# Fitting a minibinder to the loops of MsrB

The site on MsrB, a peptide methionine sulfoxide reductase from Pseudomonadota, is built mostly from loops in which aromatic rings, proline and methionine lie beside charged side chains and exposed backbone. A binder has to cover the nonpolar surface without stranding those polar groups. All structures and outcomes here are computed, and none comes from an experiment.

Target sequence: MSILDYFRPNTPPDAEAGERPLRSESGFDLTPPDADERRRLEADLSAEERRVLLQHGTEAPFCGGLLGNKEDGVYCCRECGLPLFRAQTKFESGTGWPSFYAPIDEAHVLAVKDTSYGMVRVETRCARCDSHQGHVFPDGPPPTRLRYCINSVSLEFVADGEALRDPLGRADQTALLSGSI

Starting minibinder, 73 residues: PPAEILRALFERLFGPDPDISLRVEGDTATVTADGETFRVPVFQAMHWLLGVGDTPGPREALIRWLRYARENQ

The two are predicted to dock like this:
């Protein structure tokens, strides 16, 4: 059995070149930001947020502000505001980074394979703005057996009862309230 | 194999550093850093190093992780 077989049963599908849905089944508008929107979103980022979200950096372990967060709510892309993970899928992994066993909607994250070091690594990106979030590993708990290992600086937490930031004006709050996610 | 992946990742990140070393015995990795010794499961160390990426100060990050893991065993 090759290392690749460990990833195949529980790994999200590879992104295919050129085609992604523009609206998720949960009702969110996934249209990529245009150039002006992207400049505005990026202008709001700190140097560390740029290093991680735009330049594929990794935050120091055990330092992220969301690592110990146990509140109910949603974890959204820090750049574009798209909900990515729900508190109910967060678990303690012992790694020093926030860990989730499933995204809030499969269409809200991208999987990008990397075969460095003789082992498949799969980068997780926001499906709307393409920002770097972290990696997914096949060593997570049931039901998915996946561990989405995500940088705290790539996320913005929105507690239950609070409104989504919705920086693109895409009616994200309406979609969240209407969906079954 | 996990041990070989761990050795490769460790050599890439810490190979030139004379004060950091790795020994693998079965499923246990023994890391020595600045004279302090840590024992962690090979799979845990491998997955942690795969996730460390280009974090600033990988030496300091490693030591913080190892101390956290020891304190929480």
């Amino acid at each position: 059995m090759s290392i690749l077989d460990y990833f195949r049963p529980n790994t999200p599908p590879d992104a295919e070149a050129g085609e992604r849905p523009l609206r998720s089944e949960s009702g969110f508008d996934l249209t990529p930001p245009d150039a002006d929107e992207r400049r505005r979103l990026e202008a709001d980022l700190s140097a560390e947020e740029r290093r991680v979200l735009l330049q594929h950096g990794t935050e120091a372990p055990f330092c992220g502000g969301l690592l110990g967060n146990k509140e109910d709510g949603v974890y959204c892309c820090r750049e574009c505001g798209l909900p990515l993970f729900r508190a109910q899928t967060k678990f303690e992994s012992g790694t020093g980074w926030p860990s989730f066993y499933a995204p809030i909607d499969e269409a809200h994250v991208l999987a990008v394979k990397d075969t460095s070091y003789g082992m498949v690594r799969v980068e997780t990106r926001c499906a709307r703005c393409d920002s770097h979030q972290g990696h997914v590993f096949p060593d997570g708990p049931p039901p998915t057996r996946l561990r989405y290992c995500i940088n705290s600086v790539s996320l913005e937490f929105v507690a239950d009862g609070e409104a989504l930031r919705d920086p693109l004006g895409r009616a994200d709050q309406t979609a969240l309230l209407s969906g079954s996610i | 194999p996990p041990a070989e992946i761990l050795r490769a990742l460790f050599e890439r990140l810490f190979g030139p550093d004379p004060d950091i070393s790795l020994r693998v015995e079965g499923d246990t990795a023994t890391v020595t850093a600045d004279g302090e010794t840590f024992r962690v499961p090979v799979f845990q160390a491998m997955h942690w190093l795969l996730g460390v990426g280009d974090t600033p100060g990988p030496r300091e990050a490693l030591i913080r992780w190892l101390r956290y893991a020891r304190e929480n065993q």

At the start, binder helix 1 lies against target Tyr117 and Met119. Helix 2 reaches target Trp97, Phe137 and Asp139, the following loop meets target Arg51 and Thr58, and helix 3 covers target Pro61 and Phe62. Each round modifies the parent sequence, meaning the best design so far.

## Round 1: Val52Ile and Arg64Asp

For Val52Ile with Arg64Asp, the predicted outcome is a loss of affinity. In the parent, Val52 in helix 2 grazes target Thr58 and Trp97, and Arg64 in helix 3 skims target Pro61, Phe62 and Cys63. The variant cannot be placed reliably, so the extra bulk and the charge reversal both remain suspects. Neither is kept.

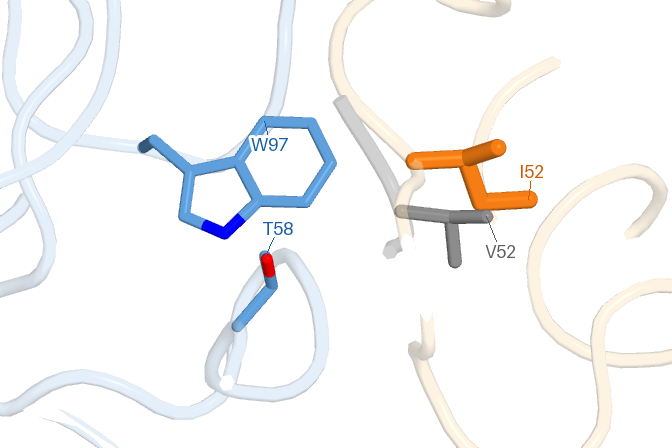
Binder Val52Ile, with the old side chain gray, the new one orange, and target Thr58 and Trp97 blue. The close-ups each come from a single predicted structure, whose polar contacts are dashed; the text counts only contacts that most of the models share.

## Round 2: Arg12Phe

The binder with Arg12Phe roughly matches the parent sequence in predicted affinity. From helix 1, arginine both leans on and hydrogen-bonds to target Tyr117, whereas phenylalanine only packs. The tyrosine loses binder Leu9 but gains hydrogen bonds from the backbone of binder Gly53 and Asp54, plausibly an even trade. Arg12 stays.

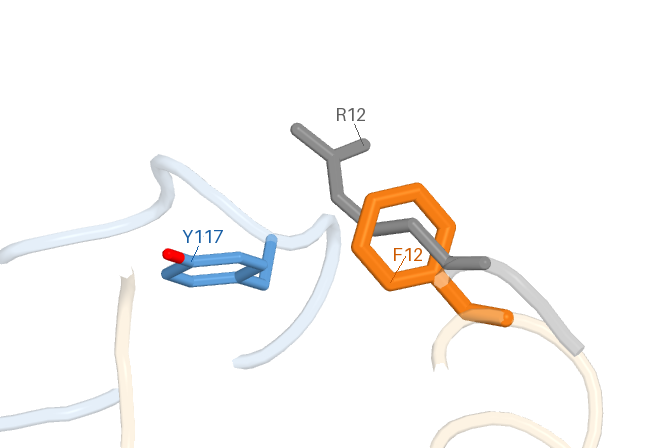
Binder Arg12Phe beside target Tyr117.

## Round 3: His47Glu and Trp48Phe

With His47Glu and Trp48Phe in helix 2, computed affinity falls sharply. His47 hydrogen-bonds to target Asp139, which a glutamate would probably repel. Trp48 nestles against target Pro61, Thr95 and Trp97 and hydrogen-bonds to the Thr95 backbone, something a phenyl ring cannot do. No dependable pose emerges, either substitution could be responsible, and both are dropped.

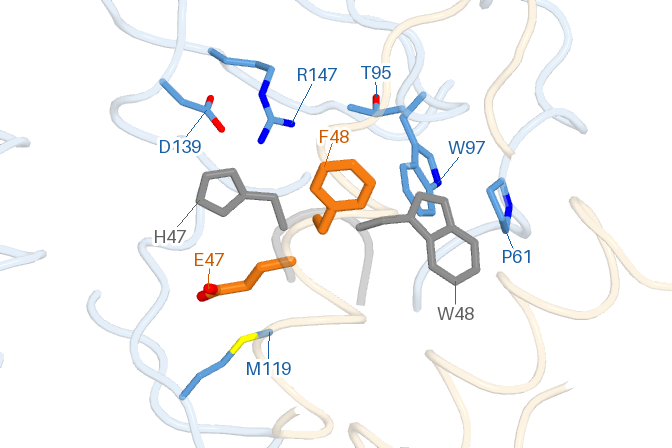
Binder His47Glu and Trp48Phe with target Pro61, Thr95, Trp97 and Asp139.

## Round 4: Asp54Leu

The affinity predicted for Asp54Leu trails far behind that of the parent sequence. This loop aspartate forms a salt bridge with target Arg51 and a hydrogen bond to the backbone of target Thr58. The variant's placement is uncertain, but a hydrocarbon side chain presumably leaves these polar partners poorly served. Asp54 remains.

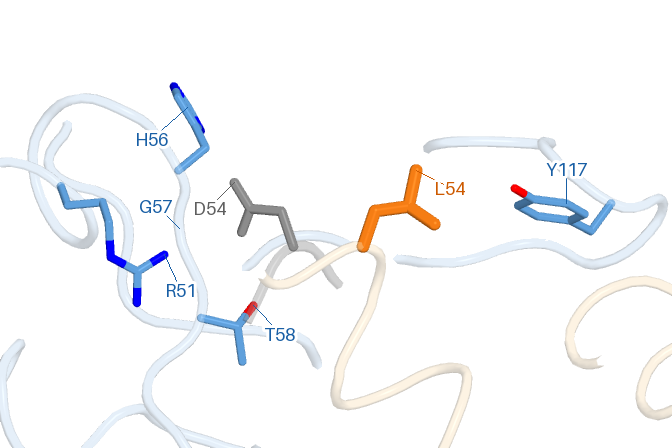
Binder Asp54Leu laid onto the parent's pose, near target Arg51 and Thr58.

## Round 5: Trp48Thr

For Trp48Thr, the prediction is weaker binding, and tryptophan is retained. There is no trustworthy pose to inspect, but threonine is probably too short to span target Pro61, Thr95 and Trp97 or to replace the indole's hydrogen bond.

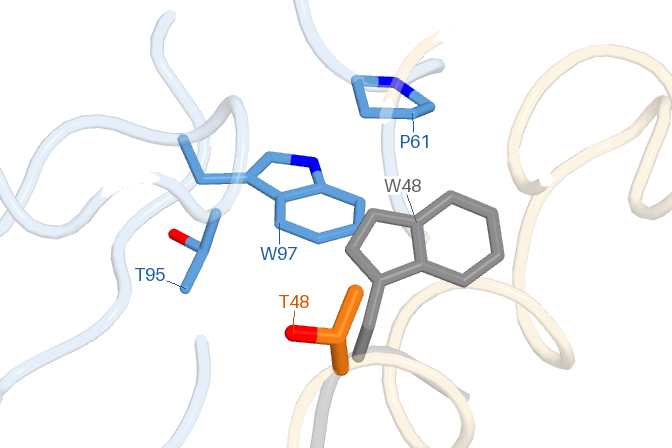
Binder Trp48Thr with target Pro61, Thr95 and Trp97.

## Round 6: Val52Asn and Trp65Ala

The binder with Val52Asn and Trp65Ala is expected to underperform the parent sequence by a wide margin. Alanine removes the helix 3 ring that covers target Phe62, while asparagine puts an amide near target Thr58 and Trp97. Either could cost nonpolar burial, though the variant has no convincing pose to confirm it. The parent stands.

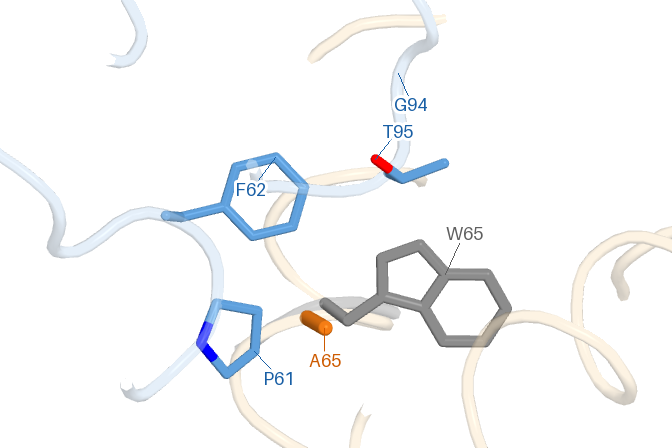
Binder Trp65Ala near target Pro61, Phe62 and Thr95.

## Round 7: Ile5Val and Gly51Lys

With Ile5Val and Gly51Lys, modelled affinity rises, and this variant becomes the parent sequence. Valine in helix 1 preserves the contact with target Met119. In helix 2, where glycine hardly reached the target, lysine extends along target Trp97, His135, Phe137 and Cys149 and hydrogen-bonds to His135. Its long aliphatic stem and polar tip seem suited to this aromatic patch, although the round does not separate the substitutions. Binder Asp54 also gains a salt bridge to target Arg121.

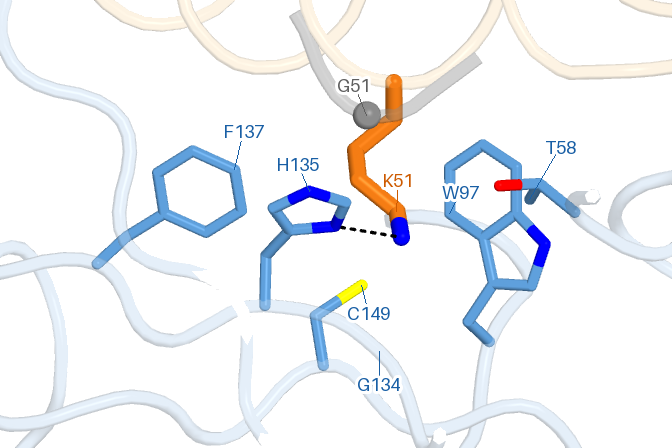
Binder Gly51Lys among target Trp97, His135, Phe137 and Cys149.

## Round 8: His47Ser and Trp48Asn

The computed affinity with His47Ser and Trp48Asn lies far below the parent's. Serine still touches target Phe137 but gives up Asp139. Asparagine merely brushes target Thr95, losing both the backbone hydrogen bond and the packing against Trp97. Small polar groups apparently cannot stand in for this pair of rings, so both rings stay.

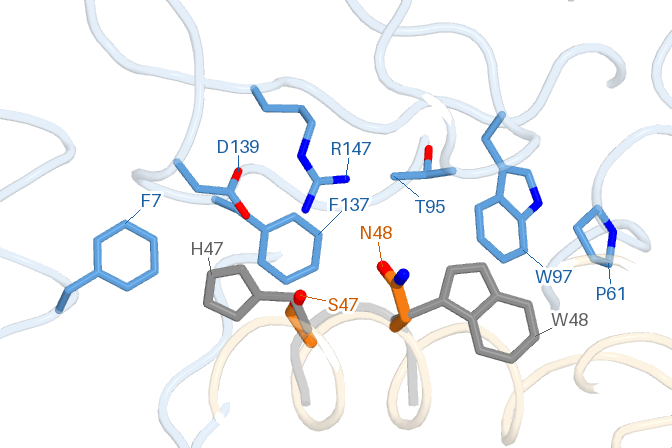
Binder His47Ser and Trp48Asn with target Thr95, Trp97, Phe137 and Asp139.

## Round 9: Thr55Ile

For Thr55Ile, the predicted outcome is a large loss of affinity. The loop threonine rests on target Thr58, and isoleucine extends that contact to Ala60 and Pro61. Meanwhile, binder Lys51 leaves target His135 and hydrogen-bonds to the backbone of target Cys149. That rearrangement may cost more than the added packing returns. Thr55 is kept.

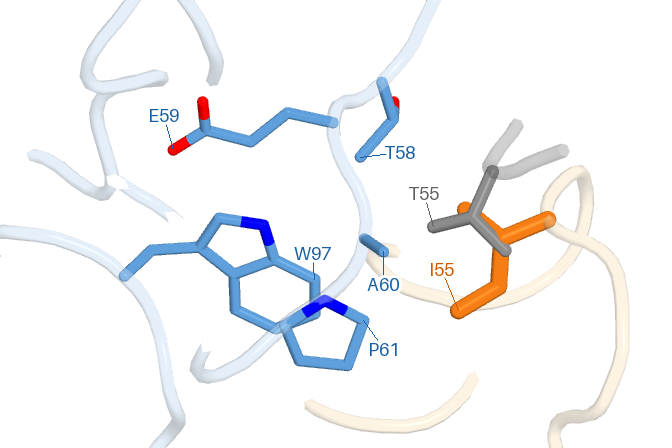
Binder Thr55Ile beside target Thr58, Ala60 and Pro61.

## Round 10: Trp48Ile

The binder with Trp48Ile is predicted to bind far more weakly than the parent sequence and is discarded. Isoleucine touches target Thr95 but loses its backbone hydrogen bond and the contact with target Trp97. Binder Met46, His47 and Lys51 also shed packing, suggesting that the indole helps seat all of helix 2.

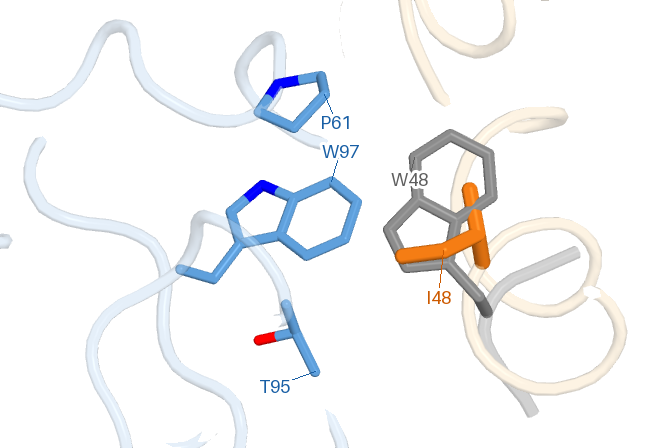
Binder Trp48Ile with target Pro61, Thr95 and Trp97.

## Round 11: Pro2Leu

With Pro2Leu, predicted affinity increases, and the substitution is carried forward. Neither residue holds a steady contact with the target, so direct packing does not explain the gain. Leucine may alter how the start of helix 1 settles. Elsewhere, binder Phe43 now meets target Asp139.

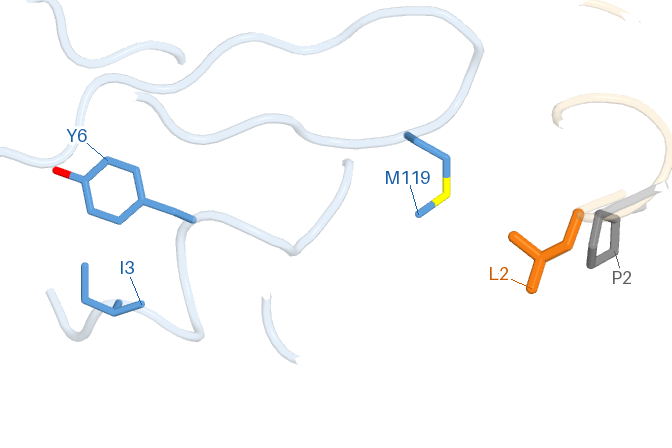
Binder Pro2Leu with target Ile3, Tyr6 and Met119.

## Round 12: Val5Ile

The modelled affinity with Val5Ile about equals that of the parent sequence, which keeps valine. Both branched side chains lie against target Met119, and the extra carbon seems immaterial. By inference, Gly51Lys supplies the gain in round 7.

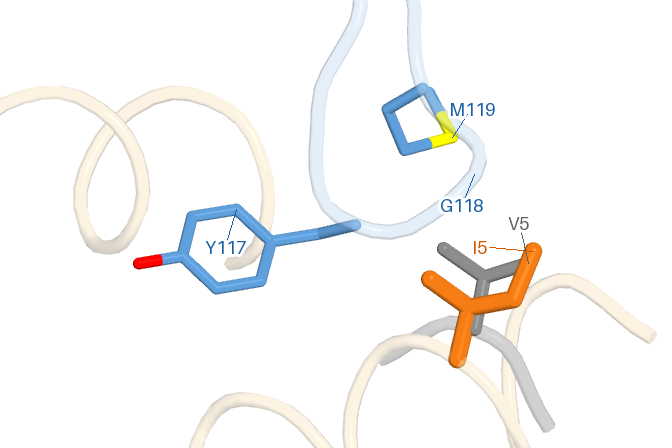
Binder Val5Ile beside target Tyr117, Gly118 and Met119.

## Round 13: Leu2Ala and Leu9Ile

For Leu2Ala with Leu9Ile, both in helix 1, the prediction is reduced affinity. Position 2 still has no lasting contact and position 9 still meets target Tyr117, but binder Phe43 lets go of target Asp139. Alanine may undo the benefit of Leu2, or the β-branched isoleucine may suit the helix less well. Both leucines stay.

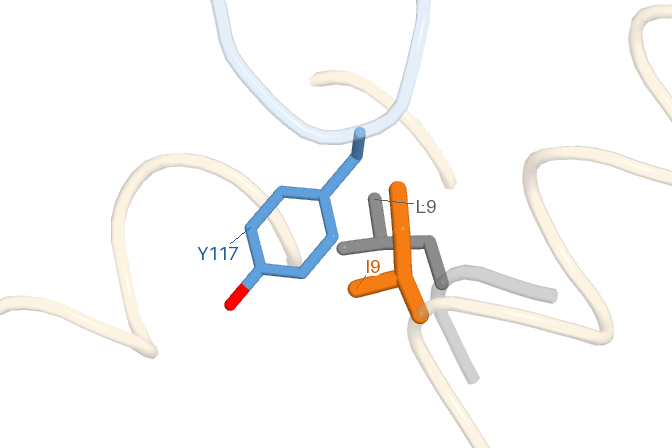
Binder Leu9Ile beside target Tyr117.

## Round 14: Val5Ile and Gly53Lys

The binder with Val5Ile and Gly53Lys falls far short of the parent in computed affinity and is set aside. Position 5 shifts from target Met119 to Gly118. In the loop, where glycine had no steady partner, lysine lies on target Tyr117 but brings its positive charge close to target Arg121. Binder His47 also loses its packing against target Asp139. Since Val5Ile alone is neutral, the lysine is the likelier cause, perhaps through repulsion in this pose.

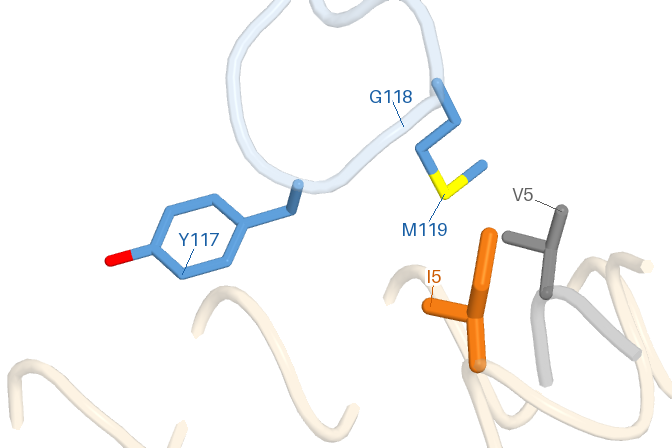
Binder Val5Ile near target Tyr117, Gly118 and Met119.

## Round 15: Leu9Phe and Phe43Tyr

With Leu9Phe in helix 1 and Phe43Tyr in helix 2, expected affinity drops steeply, and neither is adopted. The positions keep their respective target partners, Tyr117 and Asp139, while binder Arg12 loses its packing against Tyr117. Crowding is possible, but the contacts hardly explain so large a loss.

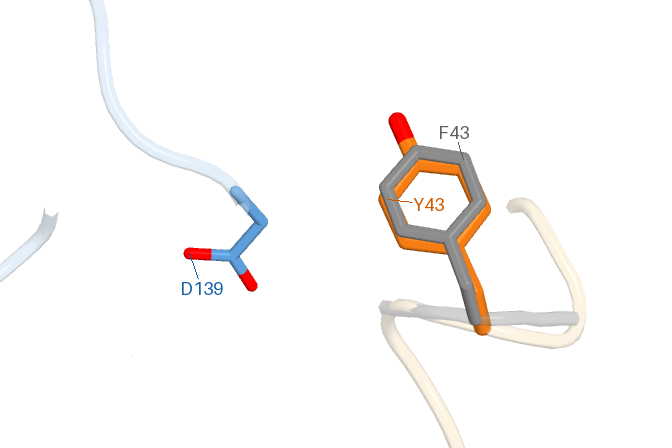
Binder Phe43Tyr beside target Asp139.

## Round 16: Lys51Gly and Gly53Lys

The predicted affinity with Lys51Gly and Gly53Lys exceeds that of the parent sequence, and both are kept. Gly51 surrenders the lysine's reach to target His135 and only grazes Thr58 and Trp97, while Lys53 gains target Tyr117. The pose shifts: binder Trp48 picks up target Pro61, and binder Val52 settles on Pro61 and Trp97, as binder Phe43 and His47 stop packing against target Asp139.

Unlike in round 14, Lys53 shows no close approach to the charge of target Arg121. Removing Lys51 may permit a pose that accommodates it, so the gain is best assigned to the pair.

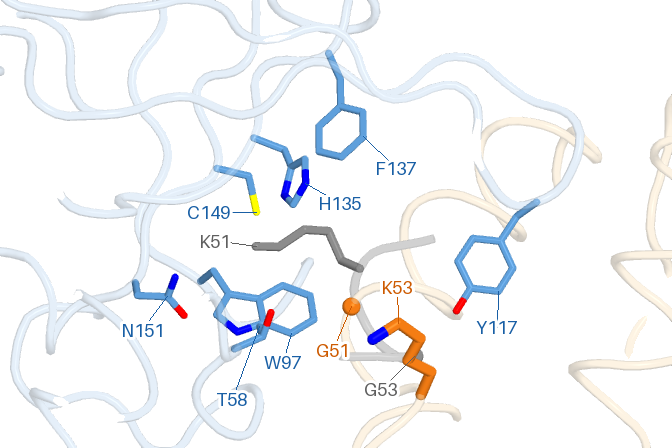
Binder Lys51Gly and Gly53Lys with target Thr58, Trp97, Tyr117 and His135.

## What MsrB asks of a binder

The round 16 variant is the best overall, with predicted binding far stronger than at the start. Its net substitutions are Pro2Leu, Ile5Val and Gly53Lys, and its interface is modelled with confidence.

Final sequence: PLAEVLRALFERLFGPDPDISLRVEGDTATVTADGETFRVPVFQAMHWLLGVKDTPGPREALIRWLRYARENQ

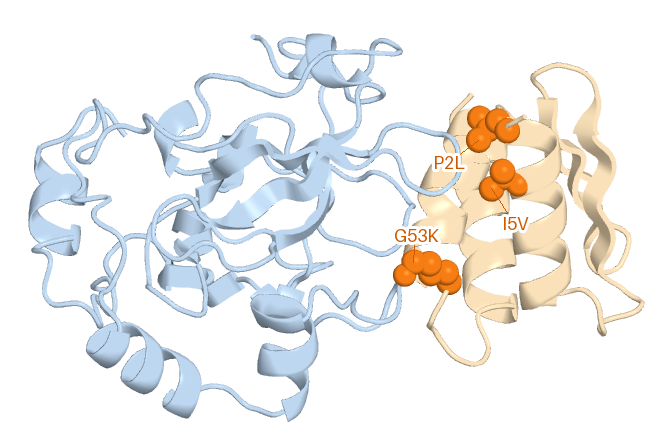
The final complex, with the target pale blue, the binder pale orange and side chains that differ from the start as orange spheres.

The predictions favor tryptophan at binder position 48, covering target Pro61, Thr95 and Trp97 and hydrogen-bonding to the Thr95 backbone, with Val52 alongside. They also favor largely nonpolar cover for target Tyr117 and Met119, supplied by binder Leu2, Val5, Phe43, Met46 and Leu50, while the ring of binder His47 spans target Met119 and Phe137. On helix 3, Ala61 and Arg64 meet target Phe62, and the aromatic Trp65 and Tyr68 lie along the target loop from Glu92 to Thr95.

In the binder's loop, polar Asp54 and Thr55 are preferred to the hydrophobic replacements tried. Lysine is favored at either 51 or 53, with glycine at the other. The predictions argue against shrinking Trp48, against enlarging positions 9 and 43 together, and probably against carrying both lysines, which leaves a positive charge beside target Arg121.